# A minibinder on the helical face of a crab C-type lectin

A protein surface that mixes charged, polar and greasy groups poses a problem of exchange: whatever covers it must replace the water it displaces with suitable partners. This site, on a C-type lectin from Eriocheir sinensis, offered such a mixture along a helix and the loops and strand beside it. The binder was a 66-residue miniprotein.

Target sequence: MKWTAVFAVAAALVCLAPAETRADCPPGWDNVNDETEAVLCFHFRRAKATWDATLSYCNALGGILAKLTDTLHQKILRHIGEESEAFWIGGTDLSVEGRWVWVNDGSEIPKGPPHWFLCDNEPQGGSKKNCLCLFPPDFYFHACTCDHLYYGICQL

Starting binder: QVPPEVRRQRARDHAAAVLEVHPGTSPEEFLAKARRFARNYPFLLFTEEDIREMLRIYEELRRERQ

In silico complex, binder last:
């Protein structure tokens, strides 16, 4: 008898194998990443408001109007799904017409593909359209009139 | 240069947002956060007058909930 209690301890050690620790998003926030990636939290506000009101709302939540660079735009599209309403995000040219920046850090938003809708040469509309939205059905970047009532996307 | 009606609406929207998200925010905390918001987004051209209007509206909205 070579200590069957030792085998039971070994089986218990397999049950105690470390599980991956992950932080979930706070209540009301959605993780847009896969479970194998770091948590990345976004809030989809499905209540219509102006761009300014949406900025205030995201700020009150402790976040920002979403900054959709690189692959984040495509991740967000998968979470929007099919929607008929546009979404406000954190871009504007209010400070300098024609110069689009992310409001959270002032970084410039590159024009052209893959983010901007090209079929009507976005951004367009000049000084009348100074706020960035994701416009249905494909949710590319569009210059939108800032006082329109759209949904919004906040980011932590 | 911001039109007065836009200034009033922004003040109302900001006060409403704080009340919706953090209804327990004290007047002192509200002012500190509003001033930080104005510093973080200077292109909105919030003045001290705008910040006082935000607080006034916030306190009115809080009373209406009681």
């Amino acid at each position: 008898m070579k200590w069957t209690a030792v085998f039971a301890v070994a089986a218990a050690l397999v049950c105690l194998a470390p599980a991956e620790t992950r932080a979930d998003c706070p209540p009301g926030w959605d993780n847009v990443n896969d479970e194998t990636e770091a948590v990345l939290c976004f809030h989809f506000r499905r209540a219509k408001a102006t761009w300014d009101a949406t900025l205030s709302y995201c700020n009150a939540l402790g976040g920002i109007l979403a900054k959709l660079t690189d692959t984040l735009h495509q991740k967000i599209l998968r979470h929007i799904g099919e929607e008929s309403e546009a979404f406000w995000i954190g871009g504007t040219d209010l400070s300098v017409e024609g110069r689009w920046v992310w409001v959270n850090d002032g970084s410039e938003i590159p024009k052209g593909p893959p983010h901007w809708f090209l079929c009507d040469n976005e951004p367009q509309g000049g000084s009348k359209k100074n706020c960035l939205c994701l416009f249905p059905p494909d949710f590319y970047f569009h210059a939108c009139t800032c006082d329109h009532l759209y949904y919004g996307i906040c980011q932590l | 240069q911001v039109p007065p009606e836009v200034r009033r609406q922004r003040a109302r929207d900001h006060a409403a947002a704080v009340l919706e998200v953090h209804p327990g925010t004290s007047p002192e905390e509200f002012l500190a956060k509003a001033r930080r918001f104005a510093r973080n987004y200077p292109f909105l051209l919030f003045t001290e007058e705008d910040i006082r209007e935000m607080l006034r509206i916030y306190e009115e909205l809080r009373r209406e909930r009681q």

In the starting model, the binder's first helix lay along the target's helix from D52 to L61. Binder F37, in the second helix, touched target L55, S56 and N59, while binder Y41 and F43, in the following loop, reached target V103 and its surroundings.

Nothing was measured in a laboratory; all structures and effects were computed predictions. Each mutant was made from, and compared with, the best design so far, called the template.

## The first helix and the loop after the second

Consider D to S at position 13, in the first helix. Relative to the template, predicted affinity was greatly lowered. Both side chains rested against target A53, so the contacts did not explain the loss.

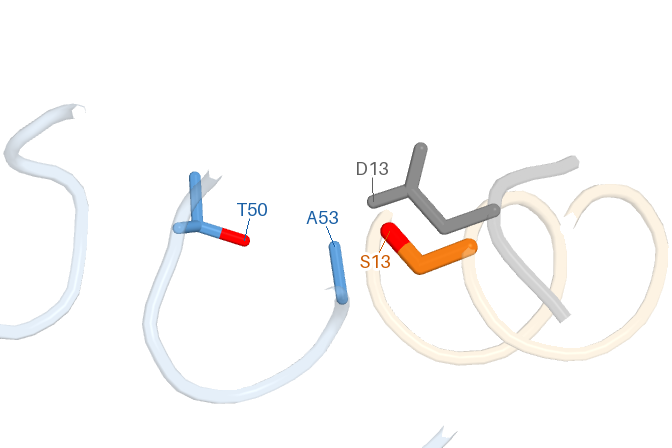
D to S at position 13 near target T50 and A53, with the old side chain gray, the new one orange and target residues blue. Each close-up shows one of several predicted models, with close polar atoms joined by dashes; some don't hold up in repeat predictions, and the text doesn't count them.

N to Q at position 40, with L to F at position 44, was predicted to be beneficial for binding, and this mutant became the template. Binder N40 had lacked a steady partner, whereas Q40 brushed target N59 and I64. In the loop, binder L44 had only grazed target D52 and L55, but F44 settled against both. The broader ring plausibly filled space that leucine left open, although the two mutations shared the credit.

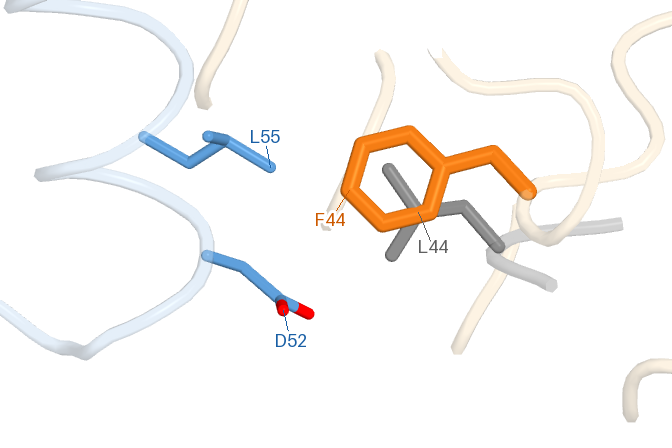
L to F at position 44, beside target D52 and L55.

Once E to M at position 20 and V to I at position 21 were made, the modelled grip was much looser. Methionine still touched target Y57 but could not keep glutamate's salt bridge to target R45. Isoleucine met the same target Y57, A60 and L61 as valine. The lost charge pair or the extra bulk might have been responsible.

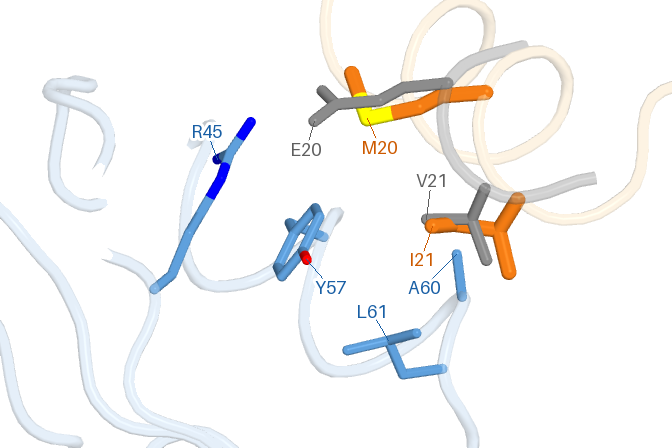
E to M at position 20 and V to I at position 21, with target R45, Y57, A60 and L61.

With F to V at position 37 and Y to L at position 41, computed binding strength seemed far below the template's. Binder F37 had covered target N59, and binder Y41 had lain on target L55 and V103. The mutant could not be placed reliably, suggesting that the smaller aliphatic groups did not replace at least one ring.

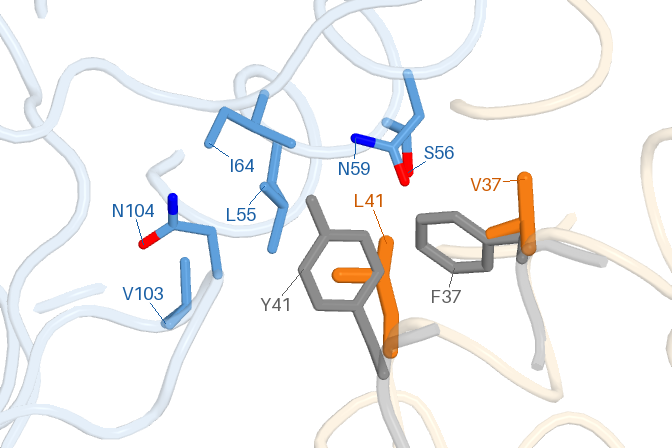
F to V at position 37 and Y to L at position 41, near target L55, N59 and V103.

## Along the target's helix

D to S at position 13, now on the template carrying Q40 and F44, left the binder no more or less sticky in the prediction. Serine again kept the contact with target A53. Elsewhere, binder Q40 gained a hydrogen bond to target N59, and binder F43 traded target W51 for T92 and L94. The mutation was not retained.

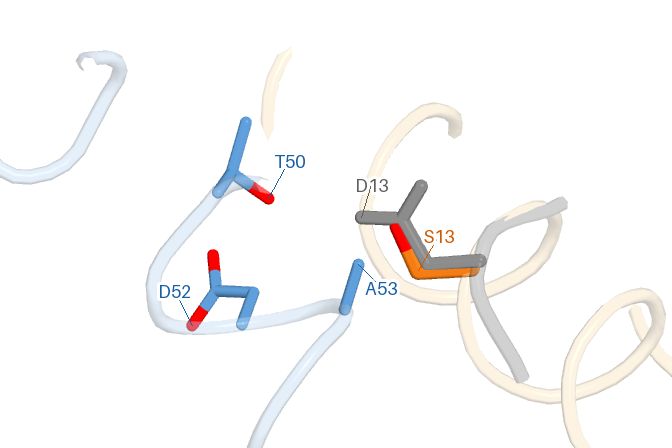
D to S at position 13, with target T50, D52 and A53.

Consider next A to Q at position 17 with V to F at position 21. Predicted affinity fell sharply. Binder A17 had sat against target S56 and Y57, and binder V21 against target Y57, A60 and L61. No dependable arrangement emerged for the mutant. Small side chains let helices approach closely, and larger ones may have wedged them apart.

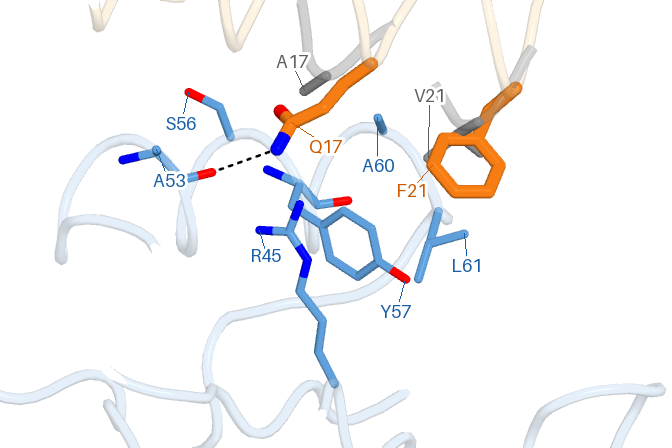
A to Q at position 17 and V to F at position 21, facing target S56, Y57, A60 and L61.

H to F at position 14, with F to N at position 44, was predicted to be highly detrimental. Histidine's hydrogen bond to target S56 gave way to phenylalanine packing on target N59 and A60, while binder N44 lost the ring's hold on target D52 and L55. Binder V18 and K33 gained contacts at target A60, but binder D13 and E20 lost packing, hinting that the first helix had shifted.

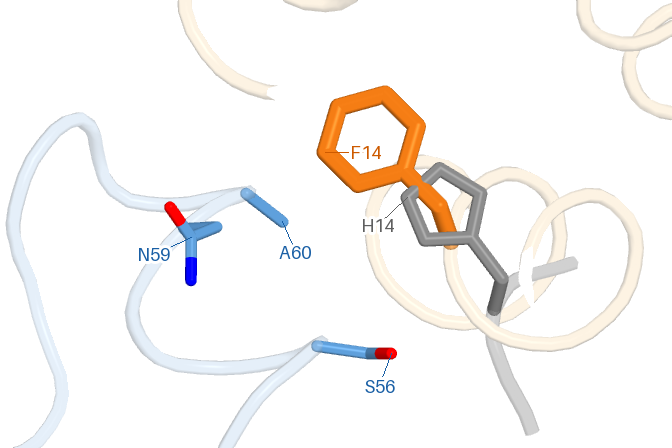
H to F at position 14, near target S56, N59 and A60.

Once D to N at position 13 and F to N at position 44 were made, the binder was expected to hold on far more loosely. Binder N13 stayed on target A53 and added a hydrogen bond to target D52, but binder N44 again found no steady partner. The shared mutation made the missing ring the likelier cause, since a short amide covers leucine poorly.

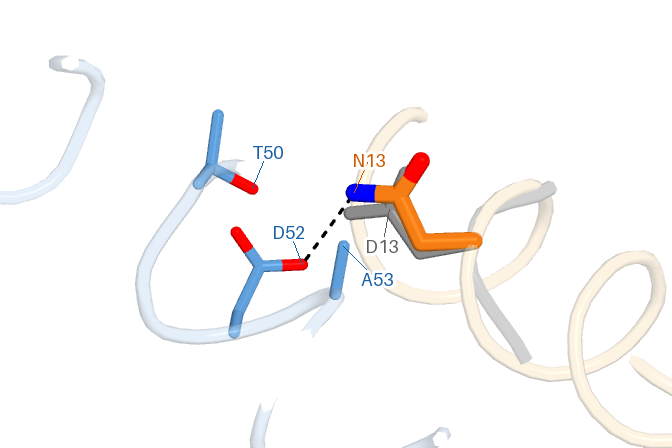
D to N at position 13, with target T50, D52 and A53.

For Y to K at position 41 with F to Y at position 44, predicted binding strength seemed much lower. Lysine still reached target L55 and V103. Binder Y44 kept the ring's contacts and hydrogen-bonded to target D52, while binder H14 lost its bond to target S56. A flexible, charged chain was probably a poor substitute for a flat ring on that greasy patch, though both mutations may have contributed.

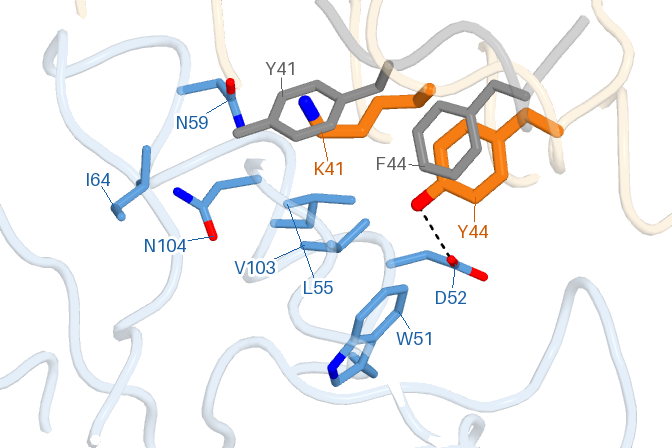
Y to K at position 41 and F to Y at position 44, with target D52, L55 and V103.

A to W at position 17, with E to R at position 20, rendered the modelled binder far less sticky. Its position became uncertain, so no new contacts could be read. Tryptophan presumably crowded target S56 and Y57, where alanine had fitted. Arginine also put a positive charge where glutamate had paired with target R45, though that need not have mattered much.

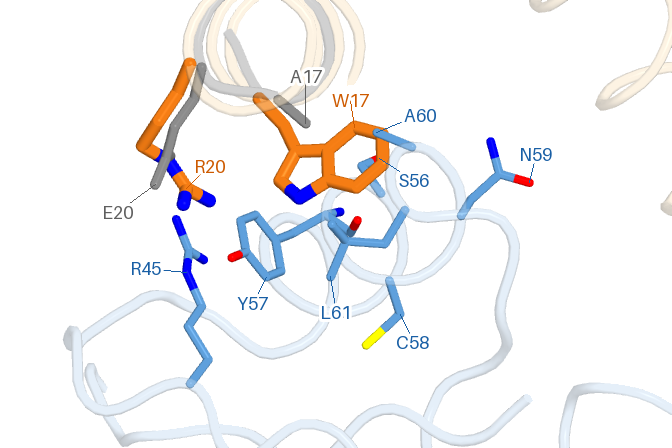
A to W at position 17 and E to R at position 20, laid onto the template's pose near target R45, S56 and Y57.

## Target D52 and the patch around V103

Consider R to Q at position 10 with E to R at position 64. Predicted affinity was raised, and this mutant became the template. Binder R10 had formed a salt bridge with target D52; glutamine instead hydrogen-bonded to that residue's backbone and to target S56, which binder H14 released. Binder V2 and V6 gained contacts with target S95 and L94, and binder D13 now touched target D52. Position 64, in the third helix, had no steady contact either way. The amide therefore seemed the likelier source of the gain, but it was not tested alone.

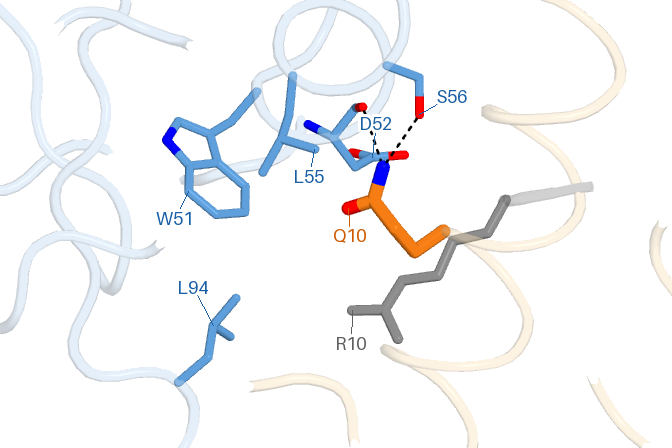
R to Q at position 10, with target D52, S56 and L94.

Y to H at position 41, with F to A at position 43, was predicted to be strongly detrimental. Histidine kept target L55 and V103 but lost N104. Binder F43 had nestled among target T92, L94, S95, V101 and V103, whereas alanine managed only a backbone hydrogen bond to S95. That largely hydrophobic hollow was left unfilled, although its cost could not be separated from that of histidine.

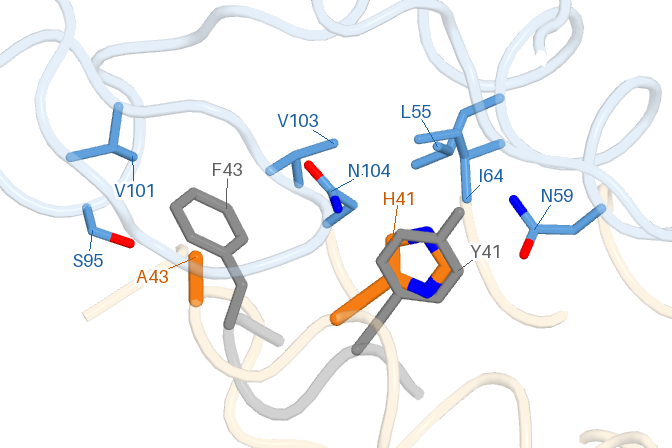
Y to H at position 41 and F to A at position 43, with target L55, S95, V101, V103 and N104.

Once Q to E at position 40 was made, the computed grip stayed about as tight. Amide and carboxylate both hydrogen-bonded to target N59, which can donate to either. Glutamine was kept.

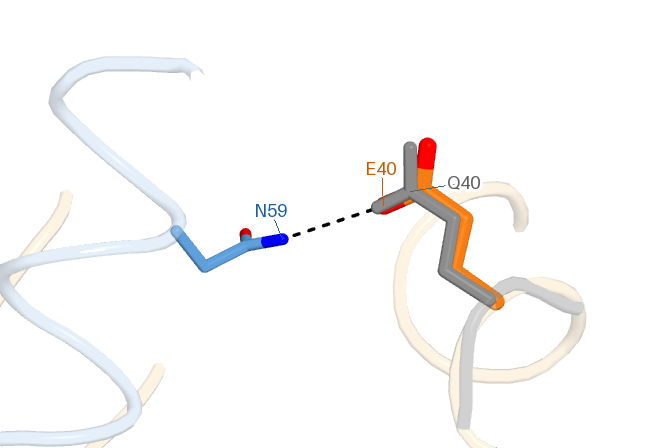
Q to E at position 40, beside target N59.

With Y to H at position 41 alone, predicted binding strength seemed far lower. Tyrosine had spanned target L55, V103 and N104; histidine touched only L55 and N59. The smaller, more polar ring apparently could not cover the same surface. This mutation might by itself have explained the loss seen when it accompanied A43.

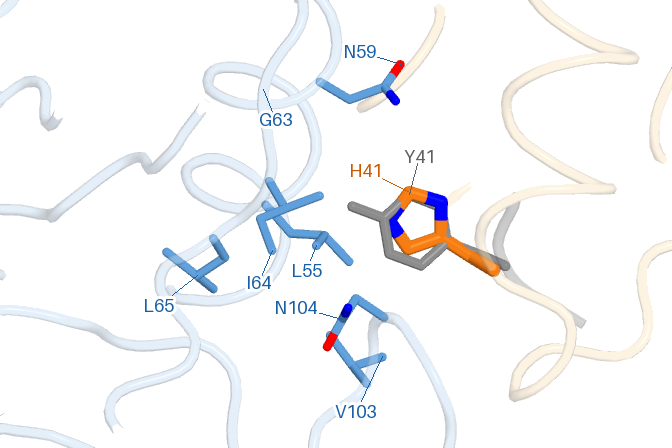
Y to H at position 41, with target L55, N59, V103 and N104.

F to Y at position 44, also alone, made the binder less sticky in the prediction. Tyrosine hydrogen-bonded to target D52 and stayed on L55 but gave up V103. Binder V2 and V6 lost their contacts, while binder H14 and V21 regained others. Satisfying the hydroxyl may have drawn the ring away from the hydrophobic patch.

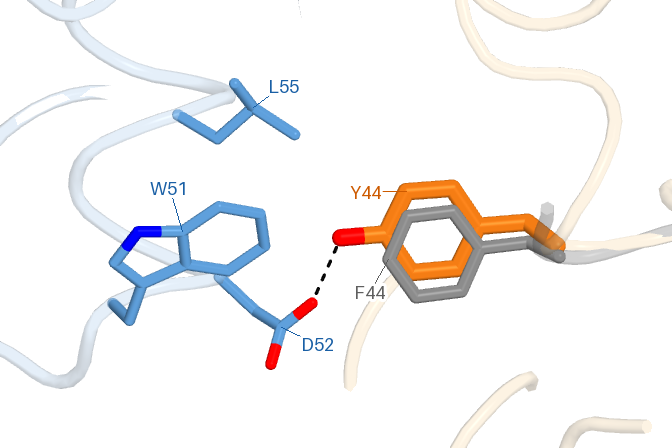
F to Y at position 44 near target W51, D52 and L55, with the old binder laid onto the new pose.

Consider D to S at position 13 on the template carrying Q10 and R64. Predicted affinity was raised, and the mutant became the template. Here binder D13 had lain close to target D52, one negative charge against another. Serine replaced that repulsion with a hydrogen bond, binder Q9 also bonded to D52, and binder F44 reached target W51. The earlier templates had shown no such clash, and their R10 had paired with D52, which may explain why serine helped only now.

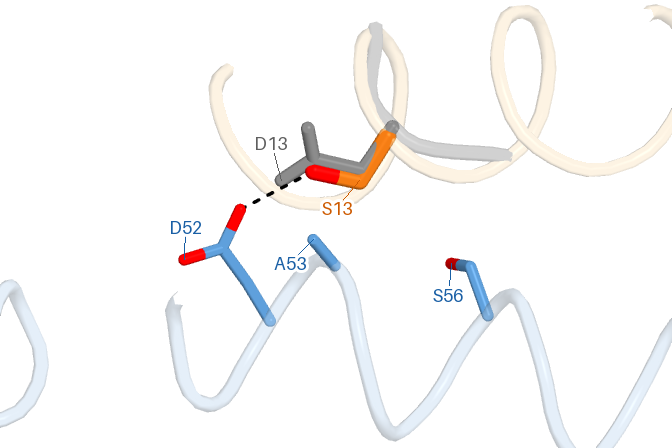
D to S at position 13, with target D52, A53 and S56.

Y to S at position 41, with F to K at position 44, was predicted to be severely detrimental. Together the two rings had covered target W51, L55, V103 and N104. With a small hydroxyl and a charged chain in their place, no convincing complex formed, probably because little remained to bury that surface.

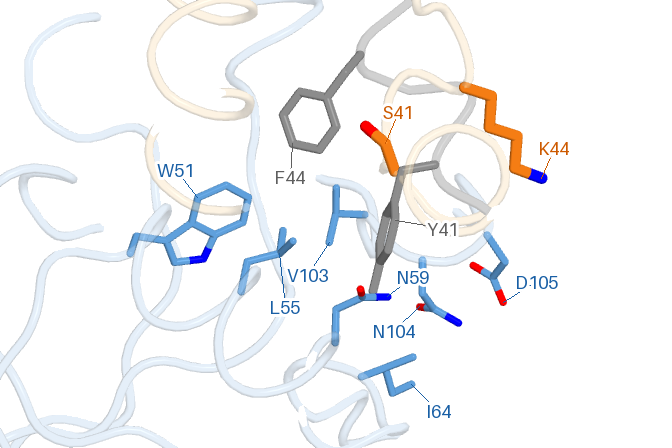
Y to S at position 41 and F to K at position 44, laid onto the template's pose near target W51, L55, V103 and N104.

## The edges of the interface

Once E to K at position 20 was made, the binder was expected to grip about as tightly as the template. Yet lysine lost both the salt bridge to target R45 and the contact with target Y57, and brought like charges together. Water may have screened this edge, and the result cast doubt on the lost bridge as the cause of the earlier drop with M20 and I21. Glutamate stayed.

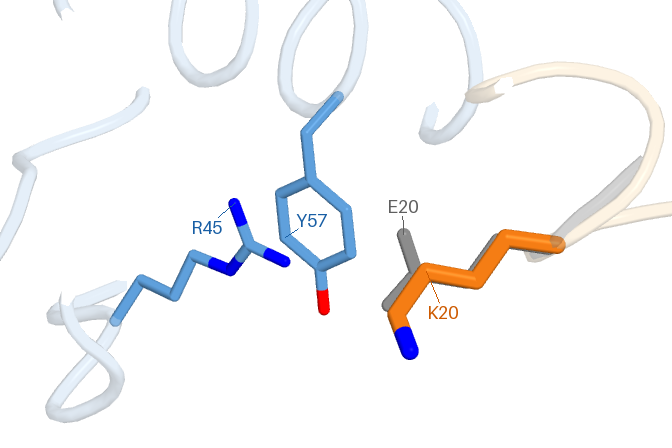
E to K at position 20, with target R45 and Y57.

For V to I at position 2 with L to G at position 45, computed binding strength seemed level with the template's. Near the binder's N-terminus, isoleucine added target L94 to valine's contact with target S95. Binder position 45 had no steady partner in either form. Neither mutation was retained.

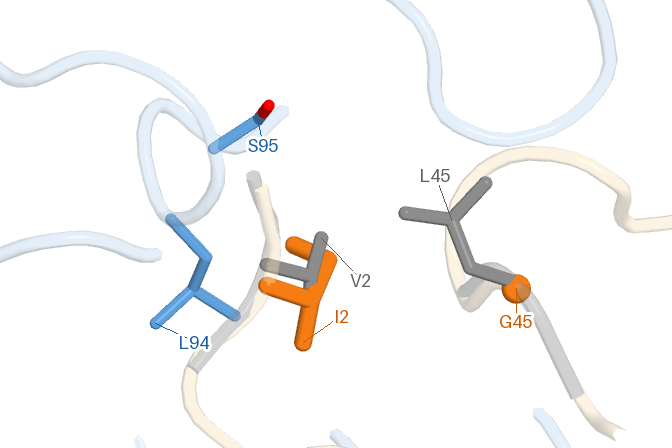
V to I at position 2 and L to G at position 45, with target L94 and S95.

## What the site asked of a binder

The best design carried Q10, S13, Q40, F44 and R64. It was predicted to bind far better than the starting design, with a confidently modelled interface.

Final binder: QVPPEVRRQQARSHAAAVLEVHPGTSPEEFLAKARRFARQYPFFLFTEEDIREMLRIYEELRRRRQ

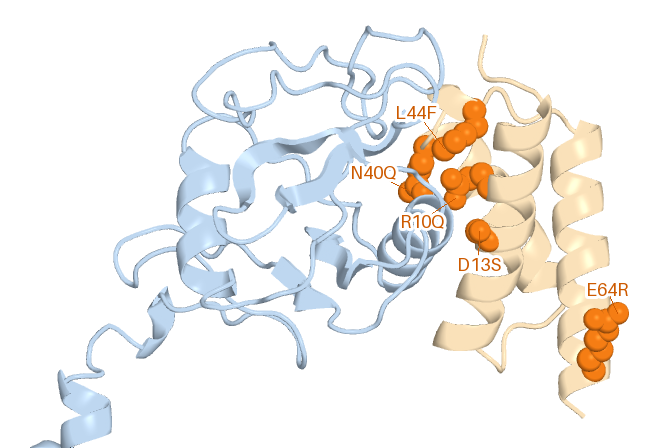
The final complex, with the target pale blue, the binder pale orange and side chains differing from the start as orange spheres.

The predictions favored an aromatic cluster over the target's hydrophobic patch: binder Y41 on target L55, V103 and N104, and binder F44 on target W51, L55 and V103. Even histidine at 41 or tyrosine at 44 weakened predicted binding. Binder F43 filled the hollow by target L94 and V101, and binder F37 covered target L55 and N59, though neither was tested alone.

Along the target's helix, they favored neutral hydrogen-bonding groups, binder Q10 and S13, around target D52 and S56, with serine helping only in the template that already carried Q10 and R64. Small residues at binder positions 17 and 21 appeared to suit the close approach to target S56, Y57 and A60. Position 40 accepted glutamine or glutamate opposite target N59, and position 20 tolerated charge reversal.

The models argued against shrinking the rings or making them more polar, adding bulk between the helices, and leaving an unpartnered acid against target D52. An extra hydrogen bond did not appear to repay lost hydrophobic cover.